# Editing a nanobody against a Rap1a immunity protein domain

The target is a Rap1a immunity protein domain-containing protein from Alphaproteobacteria, possibly represented here by a single domain. The site combines helical surface, where side chains are the main handholds, with loops, whose backbone can also offer hydrogen bonds.

Target sequence: MMKFNKSLFCMVLTLSAQGLQAQDSEGMKLTSDGRFPMVEELCGLVIGDAFAKLTMLKRQNGSPMSEVMADALDADKTFGLSGTMREMVIDAYERPRFSTKEHRERAVADFANEWMLSCYKAQR

The binder is a 119-residue nanobody, numbered sequentially along its chain rather than by an antibody scheme.

Starting sequence: QVKLQESGGGLVQPGESLTLSCAVSVRLDNIFPVGWYRQAPGKQREMVASIMGNGGTEYLDSVKGRFTVSRDNTKNTVKLQMNSLKPEDTAIYYCNALKVIGPRFQNYWGQGTQVTVSS

Here is the predicted structure of the unmutated complex.
Amino acid sequence: MMKFNKSLFCMVLTLSAQGLQAQDSEGMKLTSDGRFPMVEELCGLVIGDAFAKLTMLKRQNGSPMSEVMADALDADKTFGLSGTMREMVIDAYERPRFSTKEHRERAVADFANEWMLSCYKAQR
Amino acid sequence: QVKLQESGGGLVQPGESLTLSCAVSVRLDNIFPVGWYRQAPGKQREMVASIMGNGGTEYLDSVKGRFTVSRDNTKNTVKLQMNSLKPEDTAIYYCNALKVIGPRFQNYWGQGTQVTVSS
């Protein structure tokens, strides 16, 4: 029976958002034993709940694209995502930035759901 | 458009080895994950081995220790070294890859290569 450690996974992704160079292999190996469940967690937790939400949140808060992209390229290398984060940042910055909290929160949720749906479709 | 082409299948005796190769039409740093799947007649397709862009690997329990997946980014190839082959390993082996284009994950499959281990 394969076990997931969601708490450890979330901790690693939080550190990724803060410049994760000091968090070697431990966070990346959170899924080392989750062959098939890792694929499903990739779409839900990694792509949707962590990376996509964070990326659009930064976009909506007005972060410079250069800073978001630098973090994204580092995450691609660290997590072995082969340019997924780069494409996600590009997509986020092609979308509107909103002025109200409600519209910003909706933009974050919709962005994450779109990426998550595409990821799950690809896993079929 | 990503194209995957498997090679290296064949008929072998139990205990022998084969190396499967998957040629990928784009740079490997633009796709992930790359995986090997197999399907025996009348059975569901199952993941055998995968390799992430950072080199992390995962294996089906029944092949762990016997099979090794590797990638060569300069030749755009992914290989599956299959040692100590058993009749139960008889199947069509498929290479699989994902590519991200905007918010879309695109899934690509090769045509498959037959591996037969005589009983």

All structures and binding outcomes here are computational predictions, and none comes from an assay. Each variant is built on the running best and compared with it. Residues belong to the binder unless assigned to the target.

## 1. Asn30 and Glu58

We begin with p.Asn30Ser/p.Glu58Ala, in CDR1 and CDR2. The model cannot place the starting nanobody reliably, so neither original residue has known contacts.

According to the structural model, the pair increases binding, and it becomes the running best. A defined complex appears, with Ser30 grazing target Ser82 and Ala58 resting against target Phe36. Removing a carboxylate beside an aromatic ring plausibly helps, though either edit could be responsible.

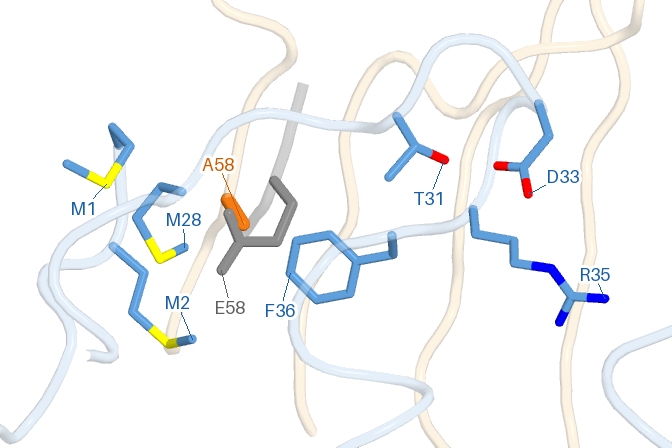
The p.Glu58Ala edit near target Met28, Arg35 and Phe36, with the old side chain gray, the new one orange and target residues blue. These views use one predicted model apiece and draw its polar contacts as dashes; the description keeps to bonds found in a majority of the models.

## 2. Phe32 and Leu98

In p.Phe32Tyr/p.Leu98Phe, CDR1's Phe32 starts against target Leu42, Leu81, Ser82 and Thr84, and CDR3's Leu98 against target Ala122.

After these edits, the binder is predicted to lose affinity relative to the running best. It no longer docks convincingly. A hydroxyl may be unwelcome among the target's leucines, or a ring too bulky at 98.

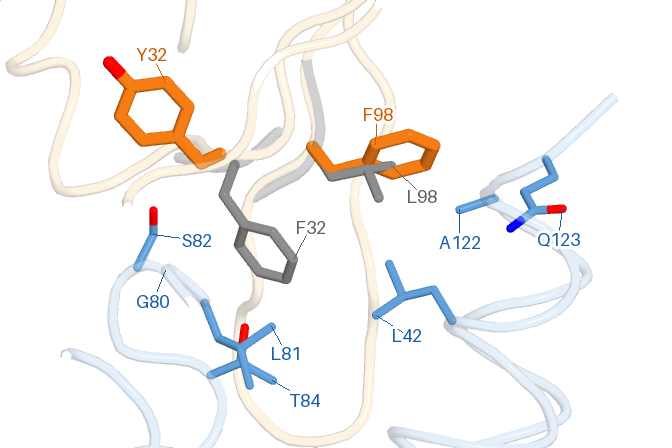
The p.Phe32Tyr/p.Leu98Phe edits, with target Leu42, Leu81, Thr84 and Ala122.

## 3. Ile31, Ala58 and Gly102

Next is p.Ile31Val/p.Ala58Tyr/p.Gly102Asp. Ile31 hydrogen-bonds through its backbone to target Ser82, Ala58 meets target Phe36, and Gly102 brushes target Glu87 and Trp115.

For this variant, predicted affinity declines. With no dependable complex to inspect, I can only suggest that tyrosine crowds target Phe36 or that aspartate is repelled by target Glu87.

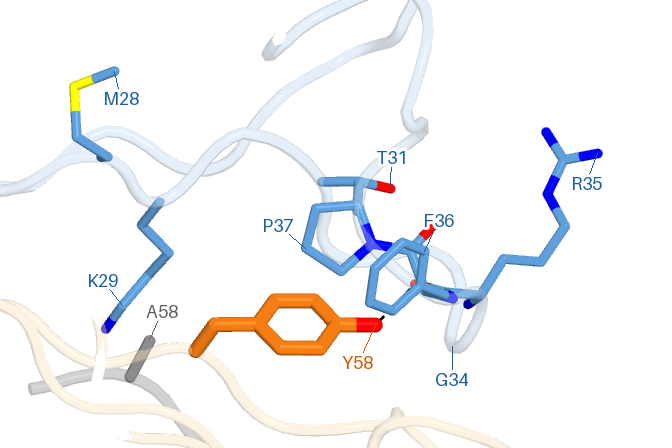
The p.Ala58Tyr edit, with target Met28, Phe36 and Pro37.

## 4. Leu98 and Phe105

Both edits in p.Leu98Ile/p.Phe105Tyr lie in CDR3. Leu98 touches target Ala122. Phe105 nestles among target Ile47, Thr84, Trp115, Ser118 and Cys119, its backbone hydrogen-bonded to that serine.

The model has this pair greatly decreasing binding. The nanobody's placement becomes uncertain. Burying a hydroxyl in the largely nonpolar pocket around 105 could be costly, although the isomer swap at 98 is not excluded.

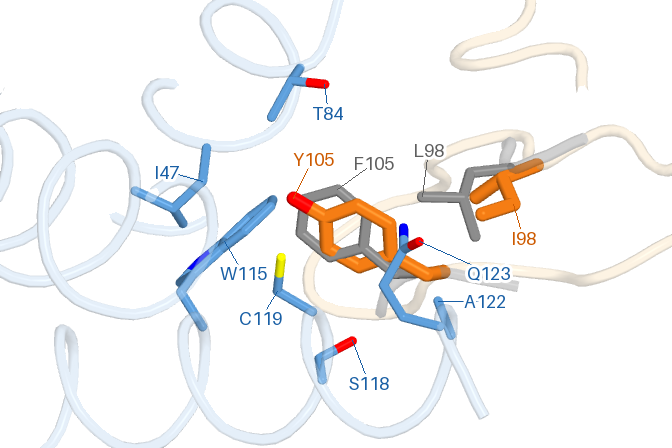
The p.Leu98Ile/p.Phe105Tyr edits, with target Ile47, Trp115, Cys119 and Ala122.

## 5. Asp29, Gly56 and Phe105

In p.Asp29Arg/p.Gly56Pro/p.Phe105Trp, Asp29 only skims target Ser82, Gly56 has no consistent partner, and Phe105 occupies the pocket beside target Trp115.

After these edits, a large loss in affinity is expected. Again no reliable complex forms. Tryptophan may overfill the pocket, but proline could also distort CDR2, and the charge reversal at 29 is a further unknown.

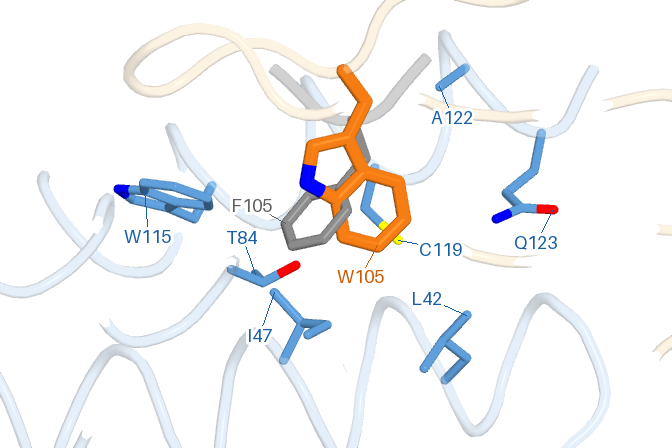
The p.Phe105Trp edit, with target Ile47, Trp115 and Cys119.

## 6. Ser30 and Tyr59

The variant p.Ser30Glu/p.Tyr59Phe changes two light contacts, Ser30 with target Ser82 and CDR2's Tyr59 with target Met28.

Predicted affinity holds roughly steady, and the running best stays. The binder shifts: Glu30 still grazes target Ser82, Phe59 brushes target Thr31 and Arg35, and Asn54 gains target Phe79. Both edited positions seem peripheral in this arrangement.

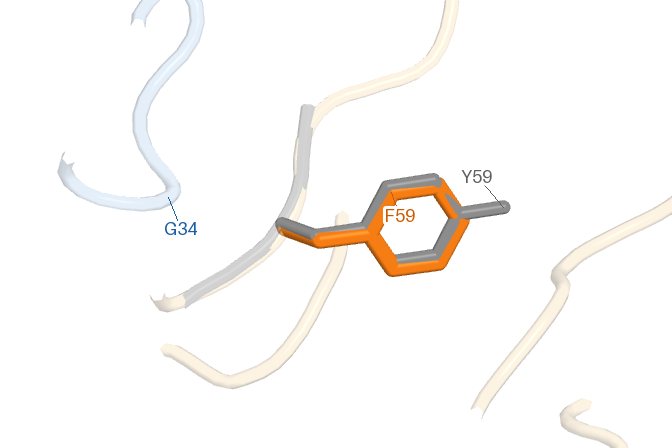
The p.Tyr59Phe edit in superposed binders, with target Gly34.

## 7. Pro33 and Gly56

With p.Pro33Gln/p.Gly56Ala, we alter a CDR1 and a CDR2 residue, neither in steady contact with the target.

According to the model, the pair increases binding, and both edits are carried forward. Gln33 just reaches target Phe36 and Gln123, while Ala56 remains unengaged. Elsewhere, Tyr59 pairs backbones with target Met28, framework Lys64 bonds to the backbone of target Gly27, and Gly102's backbone bonds to target Glu87. Hydrogen bonds to target Thr78 and Gly80 disappear, as does Phe105's contact with target Thr84. Since proline and glycine both govern backbone shape, the benefit may come from resettled loops.

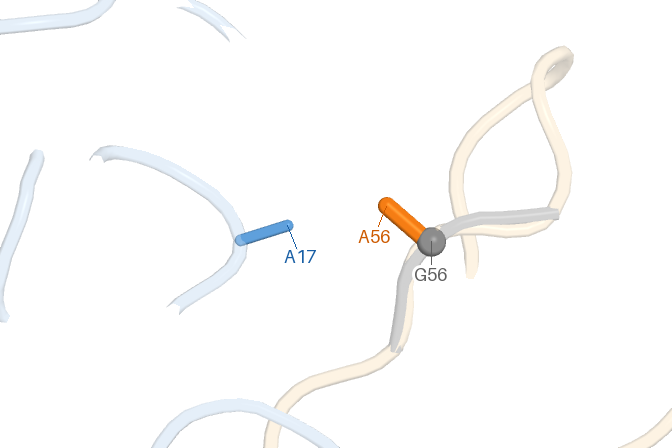
The p.Gly56Ala edit in superposed binders, with target Ala17.

## 8. Pro103 and Asn107

In p.Pro103Val/p.Asn107Gln, Pro103 starts against target Asp91, Glu114 and Trp115, with a backbone hydrogen bond to target Ser118. Asn107 lightly touches target Ala122.

After these CDR3 edits, the binder shows a predicted loss in affinity. Gln107 sits more firmly on target Ala122, but Val103 loses target Glu114 and the Ser118 bond. The new bonds from Lys64 and Gly102 also go. Proline's rigidity probably helps hold CDR3 against the helix.

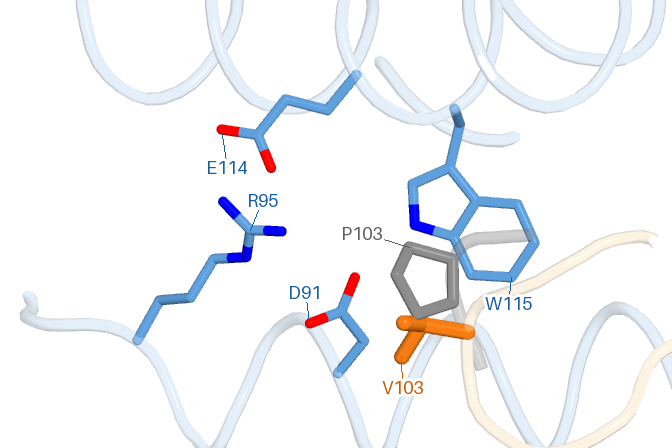
The p.Pro103Val edit, with target Asp91, Glu114 and Trp115.

## 9. Asn54 and Leu98

The edits p.Asn54Ser/p.Leu98Ile affect CDR2's Asn54, which leans on target Gly80, and Leu98, which leans on target Ala122.

For this variant, predicted affinity improves greatly, making it the running best. Ser54 forms a backbone-to-backbone hydrogen bond with target Gly80, perhaps because a shorter side chain allows closer approach. Ile98 keeps target Ala122. Credit cannot be divided, but isoleucine's acceptance here points toward Tyr105 as the problem in variant 4.

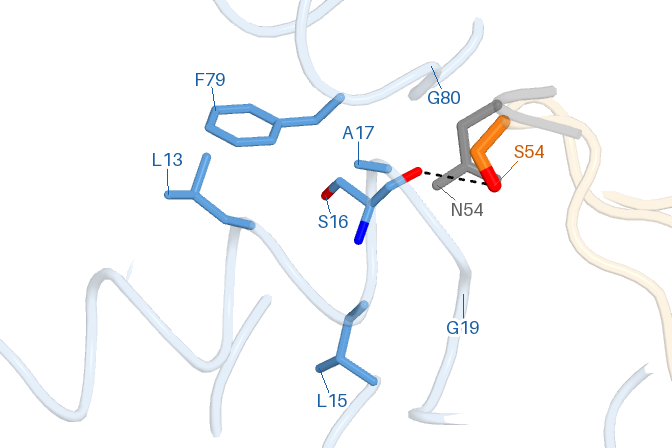
The p.Asn54Ser edit, with target Gly19, Phe79 and Gly80.

## 10. Gln33 and Gly53

Next comes p.Gln33Pro/p.Gly53Arg. Gln33 now hydrogen-bonds to target Gln123, and Gly53 lies just within reach of target Gly80 and Ser82.

The model has these edits sharply decreasing binding. It finds no trustworthy docking. Proline cannot supply glutamine's side-chain bond, and arginine may not fit where CDR2 approaches the target loop.

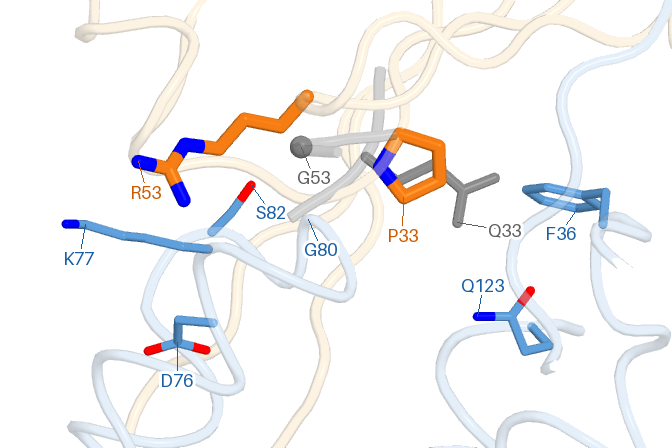
The p.Gln33Pro/p.Gly53Arg edits, with target Gly80, Ser82 and Gln123.

## 11. Ala58 and Tyr59

In p.Ala58Ser/p.Tyr59Leu, Ala58 begins against target Met28 and Leu30. Tyr59 pairs backbones with both and also contacts target Glu26.

After these edits, the binder is predicted to show near parity with the running best, which is retained. The nanobody shifts, placing Ser58 on target Phe36 and leaving Leu59 without a stable partner. Backbone bonds from Met47 and Thr57 vanish, while Met52 gains target Leu30. The contacts do not readily explain why such losses cost so little.

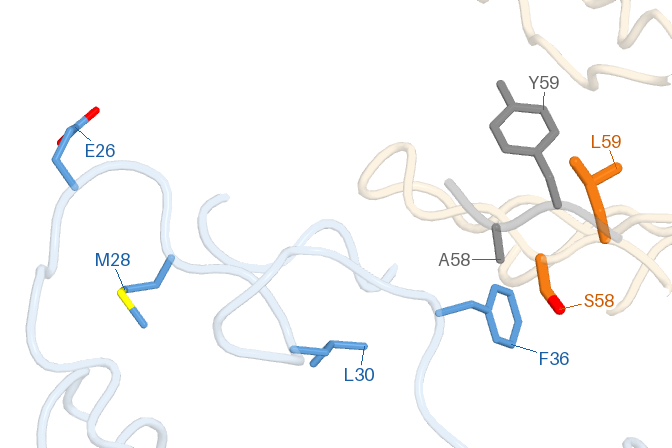
The p.Ala58Ser/p.Tyr59Leu edits, with target Glu26, Met28, Leu30 and Phe36.

## 12. Asp29, Ser54 and Val100

The variant p.Asp29Leu/p.Ser54Gly/p.Val100Thr spans all three CDRs. Asp29 grazes target Ser82, Ser54 pairs backbones with target Gly80, and Val100 sits against target Thr84, Glu87 and Trp115.

Predicted affinity declines steeply. The binder docks differently, and none of the new residues holds a steady contact. Threonine resembles valine in shape but brings a hydroxyl to a hydrophobic contact, while glycine may loosen CDR2. Either could unseat the binder.

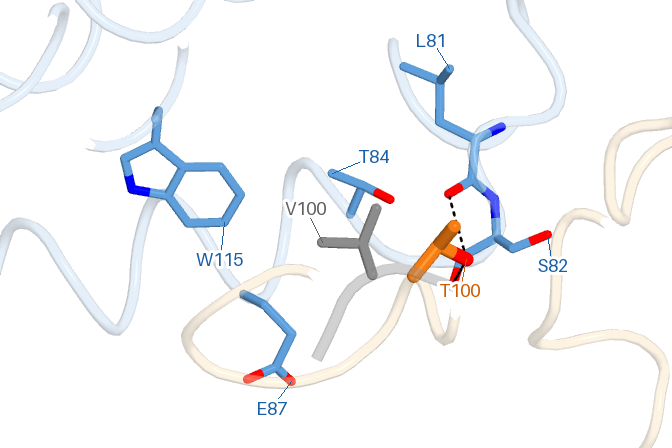
The p.Val100Thr edit, with target Thr84, Glu87 and Trp115.

## 13. Ser30 and Met52

In p.Ser30Gly/p.Met52Glu, Ser30 starts at the edge of target Ser82, and CDR2's Met52 lies against target Phe36.

According to the model, the pair decreases binding. Both contacts persist, but Gln33 loses its bond to target Gln123. A carboxylate is probably a poor substitute for methionine against an aromatic ring, though extra flexibility at 30 may contribute.

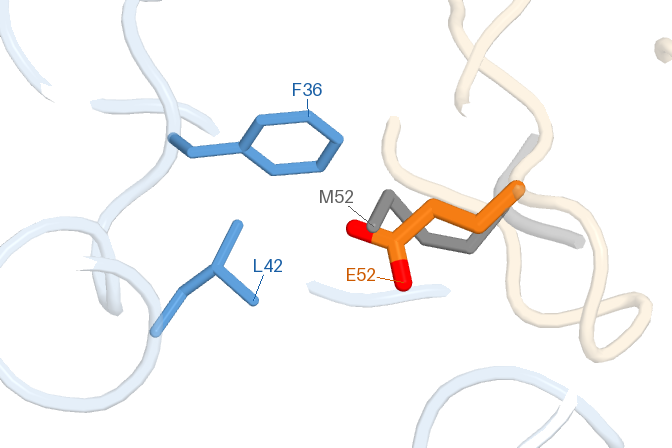
The p.Met52Glu edit, with target Phe36 and Leu42.

## 14. Tyr59, Pro103 and Phe105

Next is p.Tyr59Leu/p.Pro103Gln/p.Phe105Met. Tyr59 pairs with the backbone of target Met28 and Leu30. Pro103 and Phe105 both contact target Trp115 and bond to target Ser118.

After these edits, the binder shows a large predicted loss in affinity. Leu59 makes only glancing contacts. Gln103 gives up target Glu114 and Ser118, and Met105 loses target Trp115 while reaching target Ala122. Because Leu59 was tolerated in variant 11, the flexible CDR3 replacements are the likelier cause.

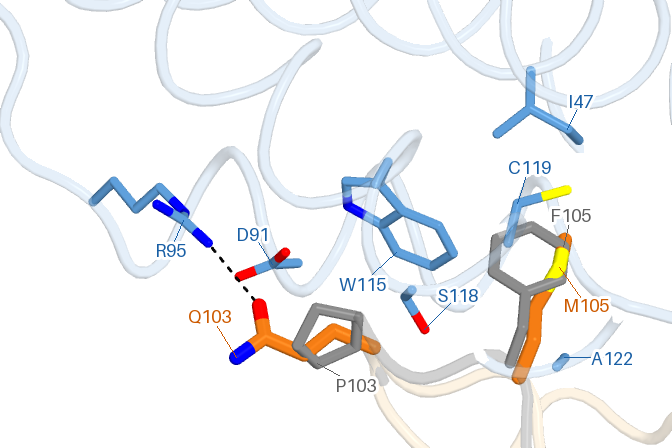
The p.Pro103Gln/p.Phe105Met edits, with target Ile47, Asp91, Trp115 and Ser118.

## 15. Met52, Ile101 and Asn107

In p.Met52Leu/p.Ile101Thr/p.Asn107His, Met52 starts on target Phe36, Ile101 brushes target Glu87, and Asn107 hydrogen-bonds to the backbone of target Ala122.

For this variant, predicted affinity improves, and it becomes the running best. Leu52 keeps target Phe36, now joined by Ser50 and Ala58. Thr101 still skims target Glu87. His107 preserves the hydrogen bond and adds packing against target Ala122, which Ile98 relinquishes. Ser54 gains a bond to the backbone of target Leu20, although Met47 loses one to target Gly34. Closer packing around target Phe36 and a polar residue near the glutamate could both help, but no edit is isolated.

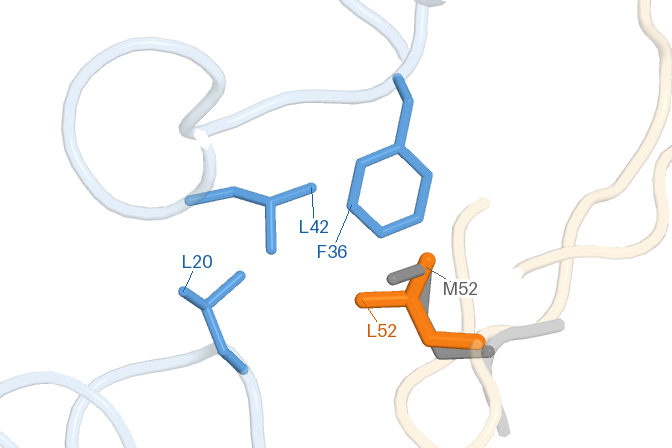
The p.Met52Leu edit, with target Leu20, Phe36 and Leu42.

## 16. Leu52, Ala56 and Phe105

With p.Leu52Ile/p.Ala56Ile/p.Phe105Met, we change Leu52 on target Phe36, Ala56 now on target Leu20 and Gln21, and Phe105 in its helical pocket.

The model has these edits greatly decreasing binding. Ile52 retains target Phe36, Ile56 moves to target Met28 and Phe36, and Met105 loses target Ile47. Ser54, Leu60 and Lys64 also lose contacts with the target's N-terminal loop. Bulk at 56 may displace that loop, and methionine probably fills the pocket less well than phenylalanine.

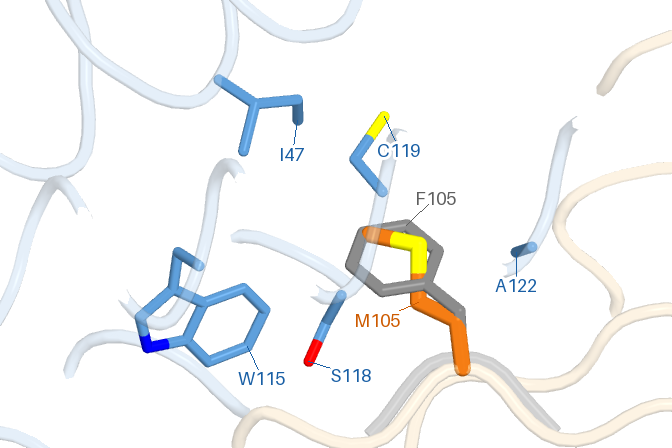
The p.Phe105Met edit, with target Ile47, Trp115 and Cys119.

## 17. Tyr59 and Pro103

In p.Tyr59Phe/p.Pro103Glu, Tyr59 begins against target Gly27, pairing backbones with target Met28 and Leu30. Pro103 contacts target Glu114 and Trp115 and bonds to target Ser118.

After these edits, a large loss in affinity is predicted. Phe59 merely skims the loop, and Glu103 only grazes target Ser118. Arg104 gains a salt bridge to target Asp91, but Ser54, Leu60 and Lys64 lose loop contacts. Phe59 was tolerated in variant 6, albeit in another arrangement, so I mainly suspect the exchange of rigid proline for a negative charge beside an acidic surface.

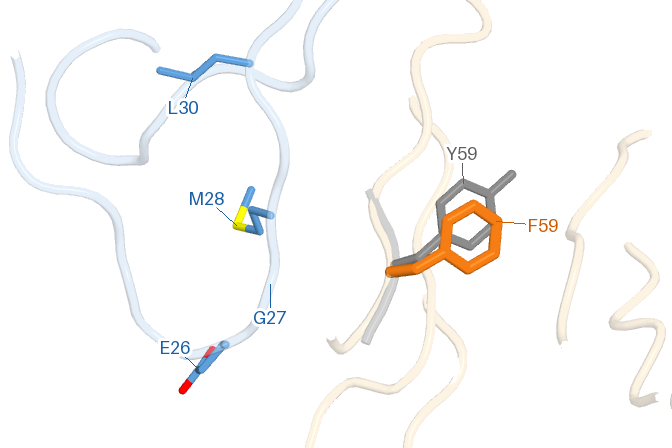
The p.Tyr59Phe edit, with target Glu26, Gly27, Met28 and Leu30.

## What the predictions favor

The overall best is variant 15, which also carries the edits of variants 1, 7 and 9. It has a confidently modelled interface and is predicted to bind far better than the start.

Final sequence: QVKLQESGGGLVQPGESLTLSCAVSVRLDSIFQVGWYRQAPGKQREMVASILGSGATAYLDSVKGRFTVSRDNTKNTVKLQMNSLKPEDTAIYYCNAIKVTGPRFQHYWGQGTQVTVSS

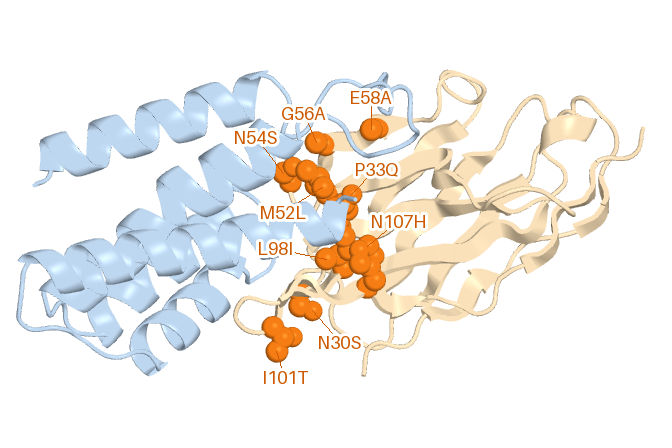
The final complex, with the target pale blue, the binder pale orange and side chains that differ from the start as orange spheres.

On the helical surface, the predictions favor a shaped, hydrophobic CDR3. Val100, Pro103 and Phe105 gather around target Trp115, with the phenylalanine also reaching target Ile47 and Cys119. Backbone hydrogen bonds to target Glu87 and Ser118 support them. His107 bonds to target Ala122, and CDR1 adds Phe32 against target Leu42 and polar Gln33 against target Gln123.

Along the loops, they favor small CDR2 residues, namely Gly53, Ser54, Ala56 and Ala58, with nonpolar Leu52 against target Phe36. Ser54, Thr57 and Tyr59 pair with the target's backbone, while framework Met47 and Leu60 cover target Leu30 and Asp61 forms a salt bridge with target Lys29. Positions 30 and 59 tolerate some substitution.

Because edits always came in groups, these preferences are inferences. The predictions argue most consistently against replacing Pro103 or Phe105. More tentatively, they argue against bulk at 53, 56 and 58, hydroxyls at 32 and 100, and negative charge beside target Phe36 or the acidic residues facing CDR3.